# Nanobody mutants modelled against a Halorubrum HTH protein

The target was a helix-turn-helix (HTH) domain-containing protein from the archaeon Halorubrum, and the sequence used may represent only one of its domains. The binder was a 115-residue nanobody (VHH), numbered sequentially along its chain rather than by an antibody scheme.

Target sequence: MSDTRQNFLTVLTSIAVWTEEQRRGFTVSELAEHTYGVSERTVRRCVRDLQQDGFVKKREDGLYYPLMTIQPSIFHP

Starting nanobody: QVQLQESGGGLVQAGGSLRLSCAASGSISDNFLTTWYRQAPGKQREWVATMYDDGSTKYASSVEGRFTLSRDNAKNTVYLQMNSLKPEDTAVYYCNLLYGRTFYWGQGTQVTVSS

In silico complex, binder last:
Amino acid sequence: MSDTRQNFLTVLTSIAVWTEEQRRGFTVSELAEHTYGVSERTVRRCVRDLQQDGFVKKREDGLYYPLMTIQPSIFHP
Amino acid sequence: QVQLQESGGGLVQAGGSLRLSCAASGSISDNFLTTWYRQAPGKQREWVATMYDDGSTKYASSVEGRFTLSRDNAKNTVYLQMNSLKPEDTAVYYCNLLYGRTFYWGQGTQVTVSS
């Protein structure tokens, strides 16, 4: 498996977890501290690529926000 | 639509084992990513392990060698086998699933390791 694909998916998952935990946008530095096994340089590259692919958007406040859908399981009301 | 069912948590003595299950059902194929996180009271959620959609795995250093992911594609279920459990493994364990552009996660299953 290529490191590029694994890093992409790992960073995407970290964004989802950040959003549920912090309930706000993130900077690259903040996400990197929350992303295990991936350097800040790599996180920065992944976030740029994720924005190009439509998974996140940087807003006017300088923070990144997810464009993906995050849903809890319906088995635990 | 995809639903997750976490199971397998419980109370176990230190040195014991548990197997957690993360079962996905609904409109899903076998190309999903599953991540386990855990959270002890008053602590930040901690990454535990990831099974990528190609079956490859990564583990946090705190659990590597003790925890093992496996997958049953026929059931769309990922298992987390937890061996040599320690009191510091006590937490609510969350299964998270990324499929398509949607991230799903469950409500968690409690694991308690007593000395």
């Amino acid at each position: 498996m290529s490191d590029t694909r694994q890093n992409f998916l790992t960073v995407l998952t970290s964004i989802a977890v950040w959003t549920e935990e912090q309930r706000r946008g993130f900077t690259v530095s903040e996400l990197a501290e929350h992303t295990y096994g991936v350097s800040e340089r790599t996180v920065r590259r992944c976030v740029r690529d994720l924005q190009q692919d439509g998974f996140v958007k940087k807003r006017e406040d300088g923070l990144y926000y997810p464009l993906m859908t995050i849903q809890p399981s319906i088995f635990h009301p | 639509q995809v639903q997750l069912q976490e199971s397998g948590g419980g109370l176990v003595q230190a040195g014991g084992s548990l197997r957690l299950s993360c079962a996905a059902s609904g409109s899903i194929s076998d190309n999903f990513l599953t991540t386990w996180y855990r959270q002890a009271p008053g602590k930040q959620r901690e990454w535990v392990a990831t099974m990528y959609d190609d079956g490859s795995t990564k583990y946090a250093s705190s659990v590597e060698g003790r925890f093992t992911l496996s997958r049953d594609n026929a059931k769309n279920t990922v298992y987390l086998q937890m061996n040599s459990l320690k009191p510091e493994d006590t937490a609510v364990y969350y299964c998270n699933l990324l499929y398509g552009r949607t991230f799903y996660w469950g409500q968690g299953t409690q694991v308690t390791v007593s000395s």

The site on the target combined helical residues between Arg5 and Glu21, a patch from Asp53 to Phe55, and loop residues including Met1, Tyr36 and much of the stretch from Leu67 to His76. All structures and binding effects described here were inferred by computation, and none was observed experimentally. Each mutant was built from the best design so far, termed the current lead, and compared with it.

## Y104V

The Y104V mutant was predicted to engage the target more strongly than the starting nanobody did. With Tyr104 in CDR3, the binder could not be placed reliably on the target. With valine, a defined complex emerged in which Val104 rested against target Gln71 and Ser73. A compact, β-branched side chain may fit beside this loop more easily than a large ring, although there were no starting contacts to compare. This mutant became the current lead.

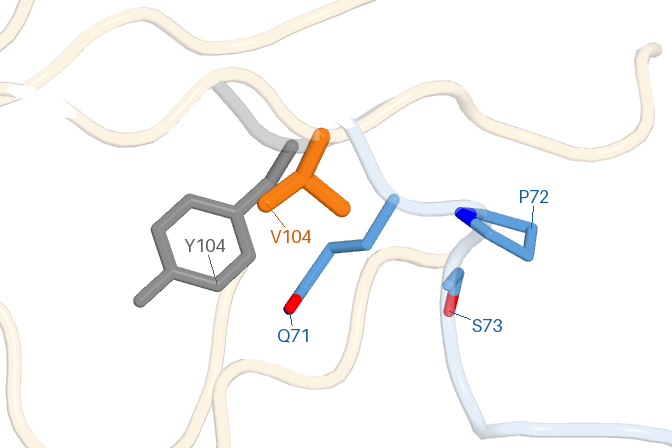
Y104V beside target Gln71, Pro72 and Ser73, with the old side chain in gray, the new one in orange and target residues in blue. Throughout, dashed lines are the polar contacts of just the one model drawn; the text counts only contacts that most of the models share.

## R101K

With R101K in place, predicted binding stayed about level. Arg101, in CDR3, had hydrogen-bonded to the backbone of target Asp53 and Gly54, leaned on Phe55 and paired its own backbone with that of Thr69. Lysine lost the bond to Asp53, kept the rest and added contact with target Met68. Both side chains carry a positive group on a flexible stalk, which probably made them nearly interchangeable. The lead retained arginine.

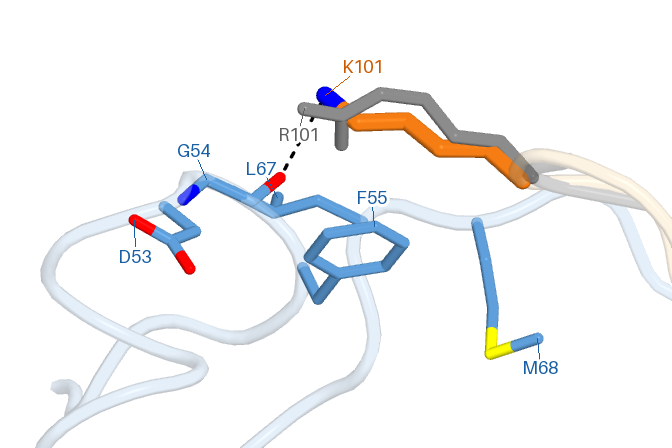
R101K with target Asp53, Gly54, Phe55, Leu67 and Met68.

## R101Y

R101Y greatly diminished predicted binding. Arginine's contacts with target Asp53, Gly54, Phe55 and Thr69 gave way to a model with no dependable binding arrangement. Since lysine had been tolerated, the position appeared to need a slender, positively charged hydrogen-bond donor, a role poorly filled by a rigid, neutral ring. The mutation was discarded.

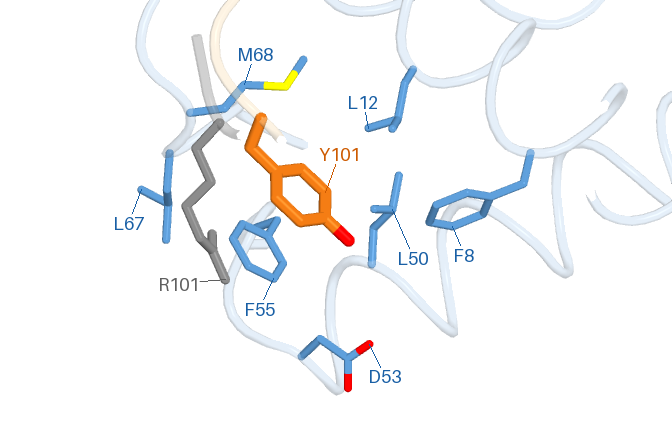
R101Y among target Phe8, Leu12, Leu50, Asp53, Phe55, Leu67 and Met68.

## F103Q

Predicted affinity for F103Q showed a steep decline from the current lead. The ring of CDR3 Phe103 had sat against target Thr13, Ala16 and Ile70, while its backbone hydrogen-bonded to the backbone of Thr69 and Gln71. The glutamine mutant could not be positioned with confidence. A polar amide would be a poor substitute in this largely nonpolar recess, and losing the ring may also have unsettled the backbone pairing. Phe103 was kept.

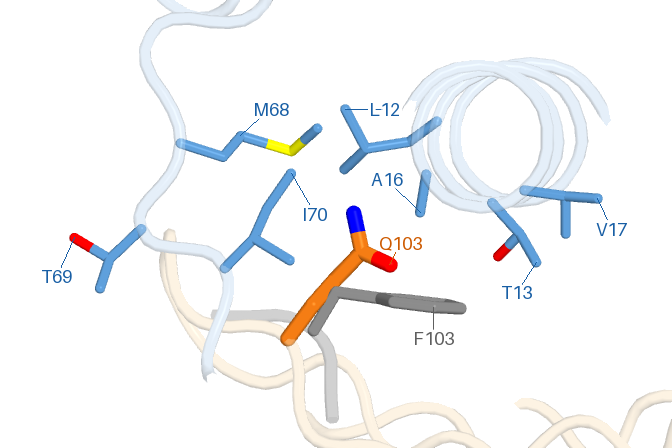
F103Q with target Leu12, Thr13, Ala16, Val17, Met68, Thr69 and Ile70.

## L98F

On the prediction, L98F would make binding weaker. Leu98, in CDR3, had touched target Leu12, and phenylalanine kept that contact while also reaching Phe55 and Met68. The broader contact therefore did not account for the result. The ring may have crowded a space better shaped for leucine, and the lead was left unchanged.

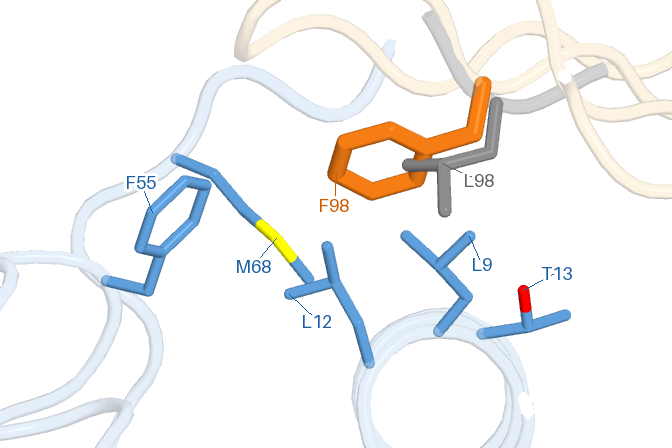
L98F with target Leu9, Leu12, Thr13, Phe55 and Met68.

## L98V

The L98V mutant was predicted to engage the target far less strongly than the current lead did. Where leucine had met target Leu12, the shorter valine left the binder without a credible placement. Valine may have failed to reach its partner. Together with L98F, this suggested that hydrophobicity alone was insufficient and that size and shape mattered. Leu98 was retained.

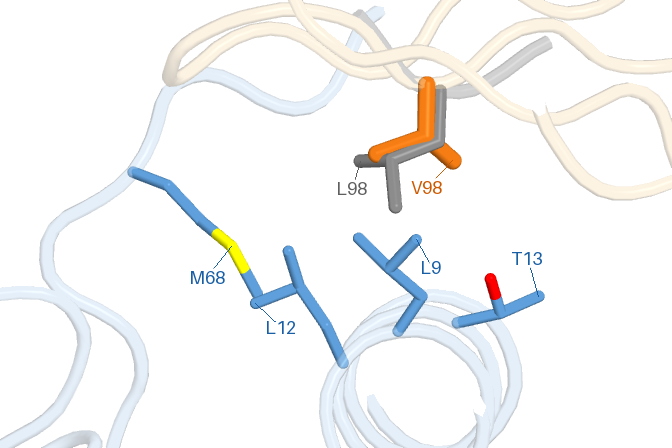
L98V with target Leu9, Leu12, Thr13 and Met68.

## L33I

With L33I in place, modelled binding was essentially unchanged. Leucine and isoleucine at this CDR1 position both lay against target Leu9. The isomers have similar volume and hydrophobicity, so moving the branch point apparently mattered little. The mutation was not carried forward.

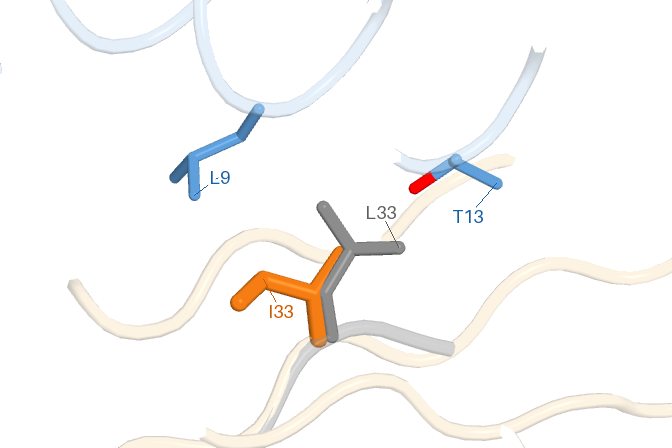
L33I next to target Leu9 and Thr13.

## S56H/V104H

Predicted binding was sharply reduced by S56H/V104H. In the lead, CDR2 Ser56 had hydrogen-bonded to target Gln6, and CDR3 Val104 had contacted target Gln71 and Ser73. The double mutant yielded no trustworthy complex. Both mutations put a polar ring in place of a small side chain, and a poor fit at 104 would echo the starting tyrosine. Neither was tested alone, however, so the loss could not be assigned, and both were dropped.

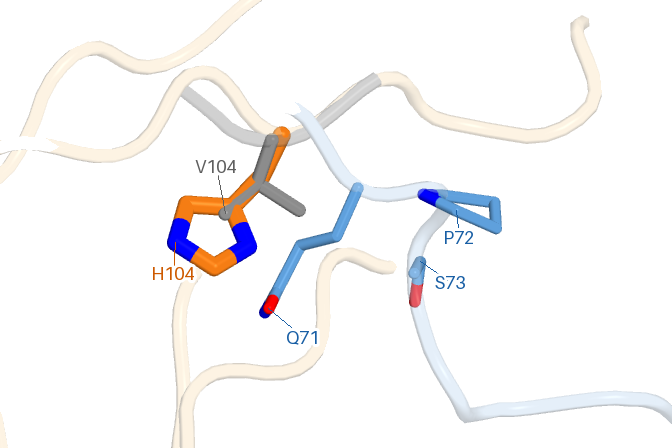
V104H near target Gln71, Pro72 and Ser73, with the mutant laid onto the earlier design's pose.

## L33V

Computed affinity for L33V was an improvement over the current lead. Valine maintained the contact that leucine had made with target Leu9. Elsewhere, binder Tyr52 came to rest against target Met1, and binder Asp54 gained a hydrogen bond to the Met1 backbone. Because isoleucine had been neutral, reduced size was a likelier cause than β-branching, perhaps letting the binder settle closer to the target helix. This mutant became the current lead.

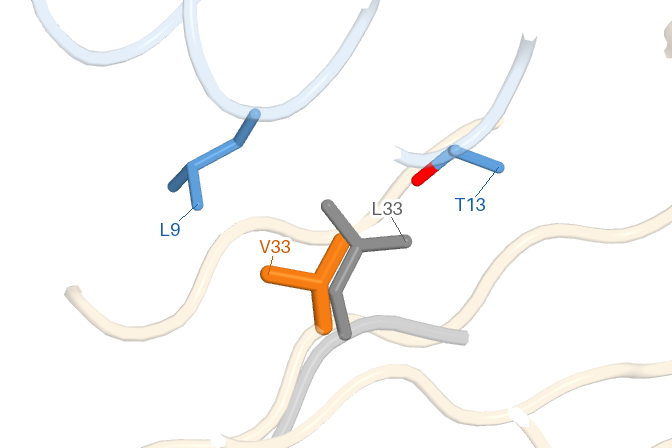
L33V next to target Leu9 and Thr13.

## T35S/T57P

T35S/T57P was expected to make binding stronger. CDR1 residue 35 only grazed target Thr13, whether threonine or serine, and CDR2 residue 57 had no persistent target contact in either form. The contacts thus did not explain the gain. Removing a methyl group might have eased the fit, or proline might have stiffened CDR2, but the two effects were not separated. Both mutations were carried into the new lead.

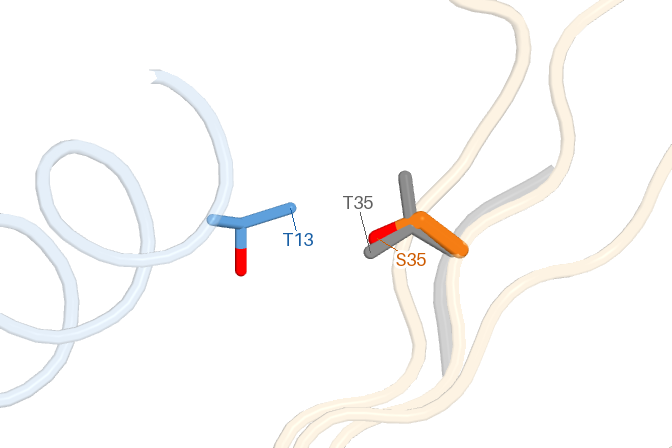
T35S beside target Thr13.

## N31S

The N31S mutant was predicted to bind much less strongly than the current lead did. Neither asparagine nor serine at this CDR1 position contacted the target consistently, although binder Tyr52 lost its contact with target Met1. That small change hardly explained so large a decline, and an indirect effect on loop shape remained conjecture. Asn31 was kept.

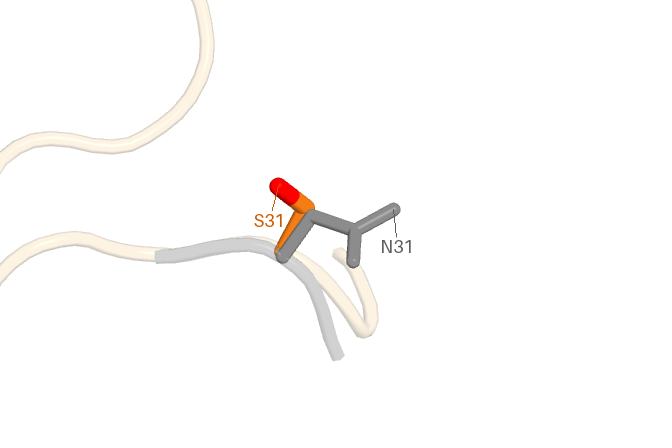
N31S, with the old binder laid onto the new pose and no target residue close enough to be drawn.

## D54Y/V104N

With D54Y/V104N in place, predicted binding fell steeply. Binder Asp54, in CDR2, had touched target Met1 and hydrogen-bonded to its backbone, whereas tyrosine met target Pro77 instead. Binder Val104 had contacted target Gln71, but asparagine found no steady partner. The binder also shifted, separating its Tyr52, Thr102 and Phe103 from target Met1, Thr69 and Val17, respectively. Either the bulky ring at 54 or the polar amide at 104 could have prompted the rearrangement. Neither was adopted.

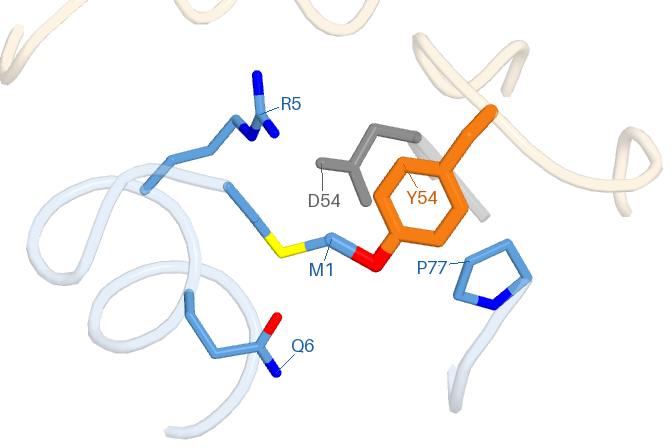
D54Y with target Met1, Arg5, Gln6 and Pro77.

## F103Y

F103Y greatly weakened modelled binding. In this lead, binder Phe103 lay against target Ala16, Val17 and Ile70, with its backbone paired to Thr69 and Gln71. Tyrosine preserved all of these contacts and also touched target Thr13, so no lost contact explained the decline. The added hydroxyl may have been costly to bury in a tight, nonpolar space, a reading consistent with the poor prediction for glutamine. Phenylalanine stayed in the lead.

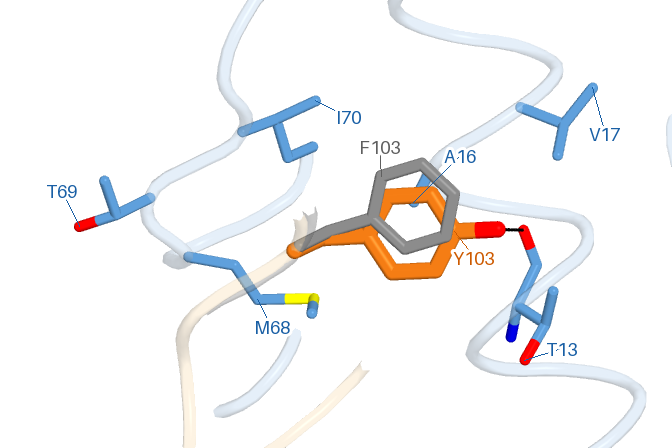
F103Y with target Thr13, Ala16, Val17, Met68, Thr69 and Ile70.

## S29D

Predicted affinity for S29D showed no clear departure from the current lead. This CDR1 position made no lasting target contact as serine or aspartate. Binder Gln1 gained a hydrogen bond to target Gln71, while binder Tyr52 lost its contact with target Met1, binder Asp54 its bond to the Met1 backbone, and binder Thr102 its contact with target Thr69. These changes may have offset one another, or the contacts may have contributed little. The lead was unchanged.

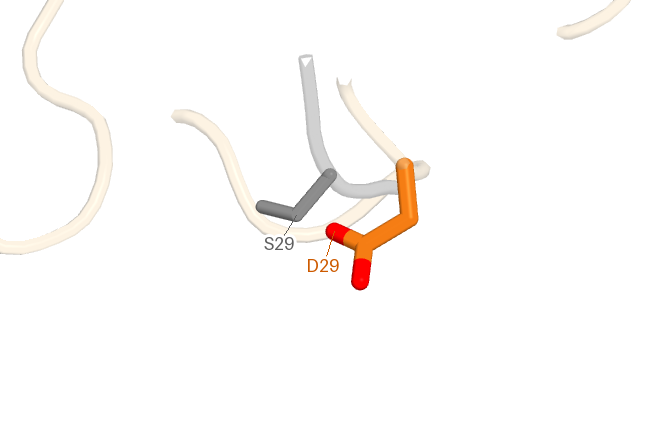
S29D, with no target residue close enough to be drawn.

## S29D/N31S

On the prediction, S29D/N31S would leave binding about the same. Both CDR1 positions lacked stable target contacts before and after mutation. The large penalty predicted for N31S alone was absent alongside Asp29, so Asn31 was not strictly required. The two positions may have influenced loop shape jointly, but the contacts offered no explanation. The pair was not adopted.

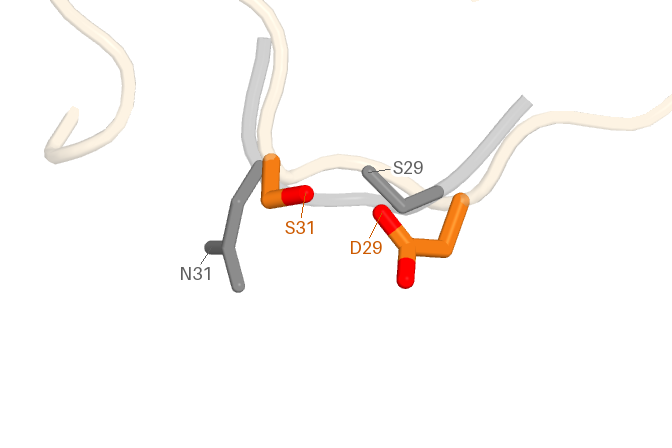
S29D and N31S, with no target residue close enough to be drawn.

## F32Y/Y52F

The F32Y/Y52F mutant was predicted to engage the target about as strongly as the current lead did. CDR1 residue 32 made no regular target contact with either ring. In CDR2, Phe52 kept tyrosine's contacts with target Met1, Gln6 and Leu9 but could not hydrogen-bond to Thr10, and binder Thr102 lost contact with target Thr69. The ring at 52 therefore seemed more important than its hydroxyl, unless F32Y had masked a loss. Neither mutation was retained.

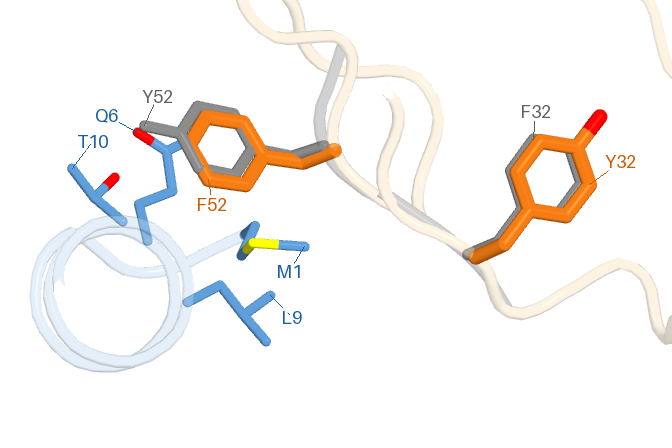
F32Y and Y52F with target Met1, Gln6, Leu9 and Thr10.

## The resulting design

The best design overall carried L33V/T35S/T57P/Y104V. It was predicted to bind far better than the starting nanobody, with an interface modelled at moderate confidence.

Final nanobody: QVQLQESGGGLVQAGGSLRLSCAASGSISDNFVTSWYRQAPGKQREWVATMYDDGSPKYASSVEGRFTLSRDNAKNTVYLQMNSLKPEDTAVYYCNLLYGRTFVWGQGTQVTVSS

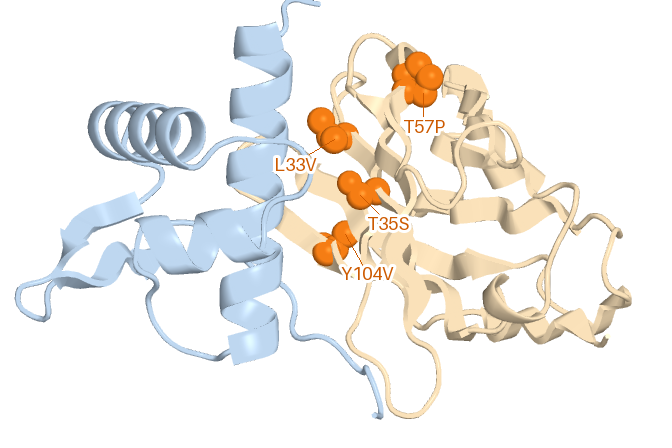
The whole final complex, with the target in pale blue, the binder in pale orange and side chains that differ from the start as orange spheres.

## What the predictions favored for this target

CDR3 appeared to carry the core of the interface, pairing its backbone with target Thr69 and Gln71. The predictions favored leucine at binder position 98 against target Leu12, arginine or lysine at 101 near target Gly54 and Phe55, phenylalanine at 103 against target Ala16, Val17 and Ile70, and compact valine at 104 beside target Gln71. Outside CDR3, they favored valine at 33 against target Leu9 and, as a pair, binder Ser35 and Pro57. Either tyrosine or phenylalanine seemed adequate at 52.

Other modelled contacts were never tested by mutation. Binder Asp53 and Arg45 formed salt bridges with target Arg5 and Glu21, respectively. Binder Tyr37, Tyr94 and Trp105 together covered target Val17, Glu20, Ser73 and Phe75, while binder Trp47 and Ser61 met target Tyr36.

The predictions argued against tyrosine at binder positions 101 and 104, polar groups at 103, a larger or smaller side chain at 98, and N31S on its own. They also disfavored S56H/V104H and D54Y/V104N as pairs. Overall, they rewarded side chains of well-matched size and polarity, and additional contacts alone were no guide to stronger predicted binding.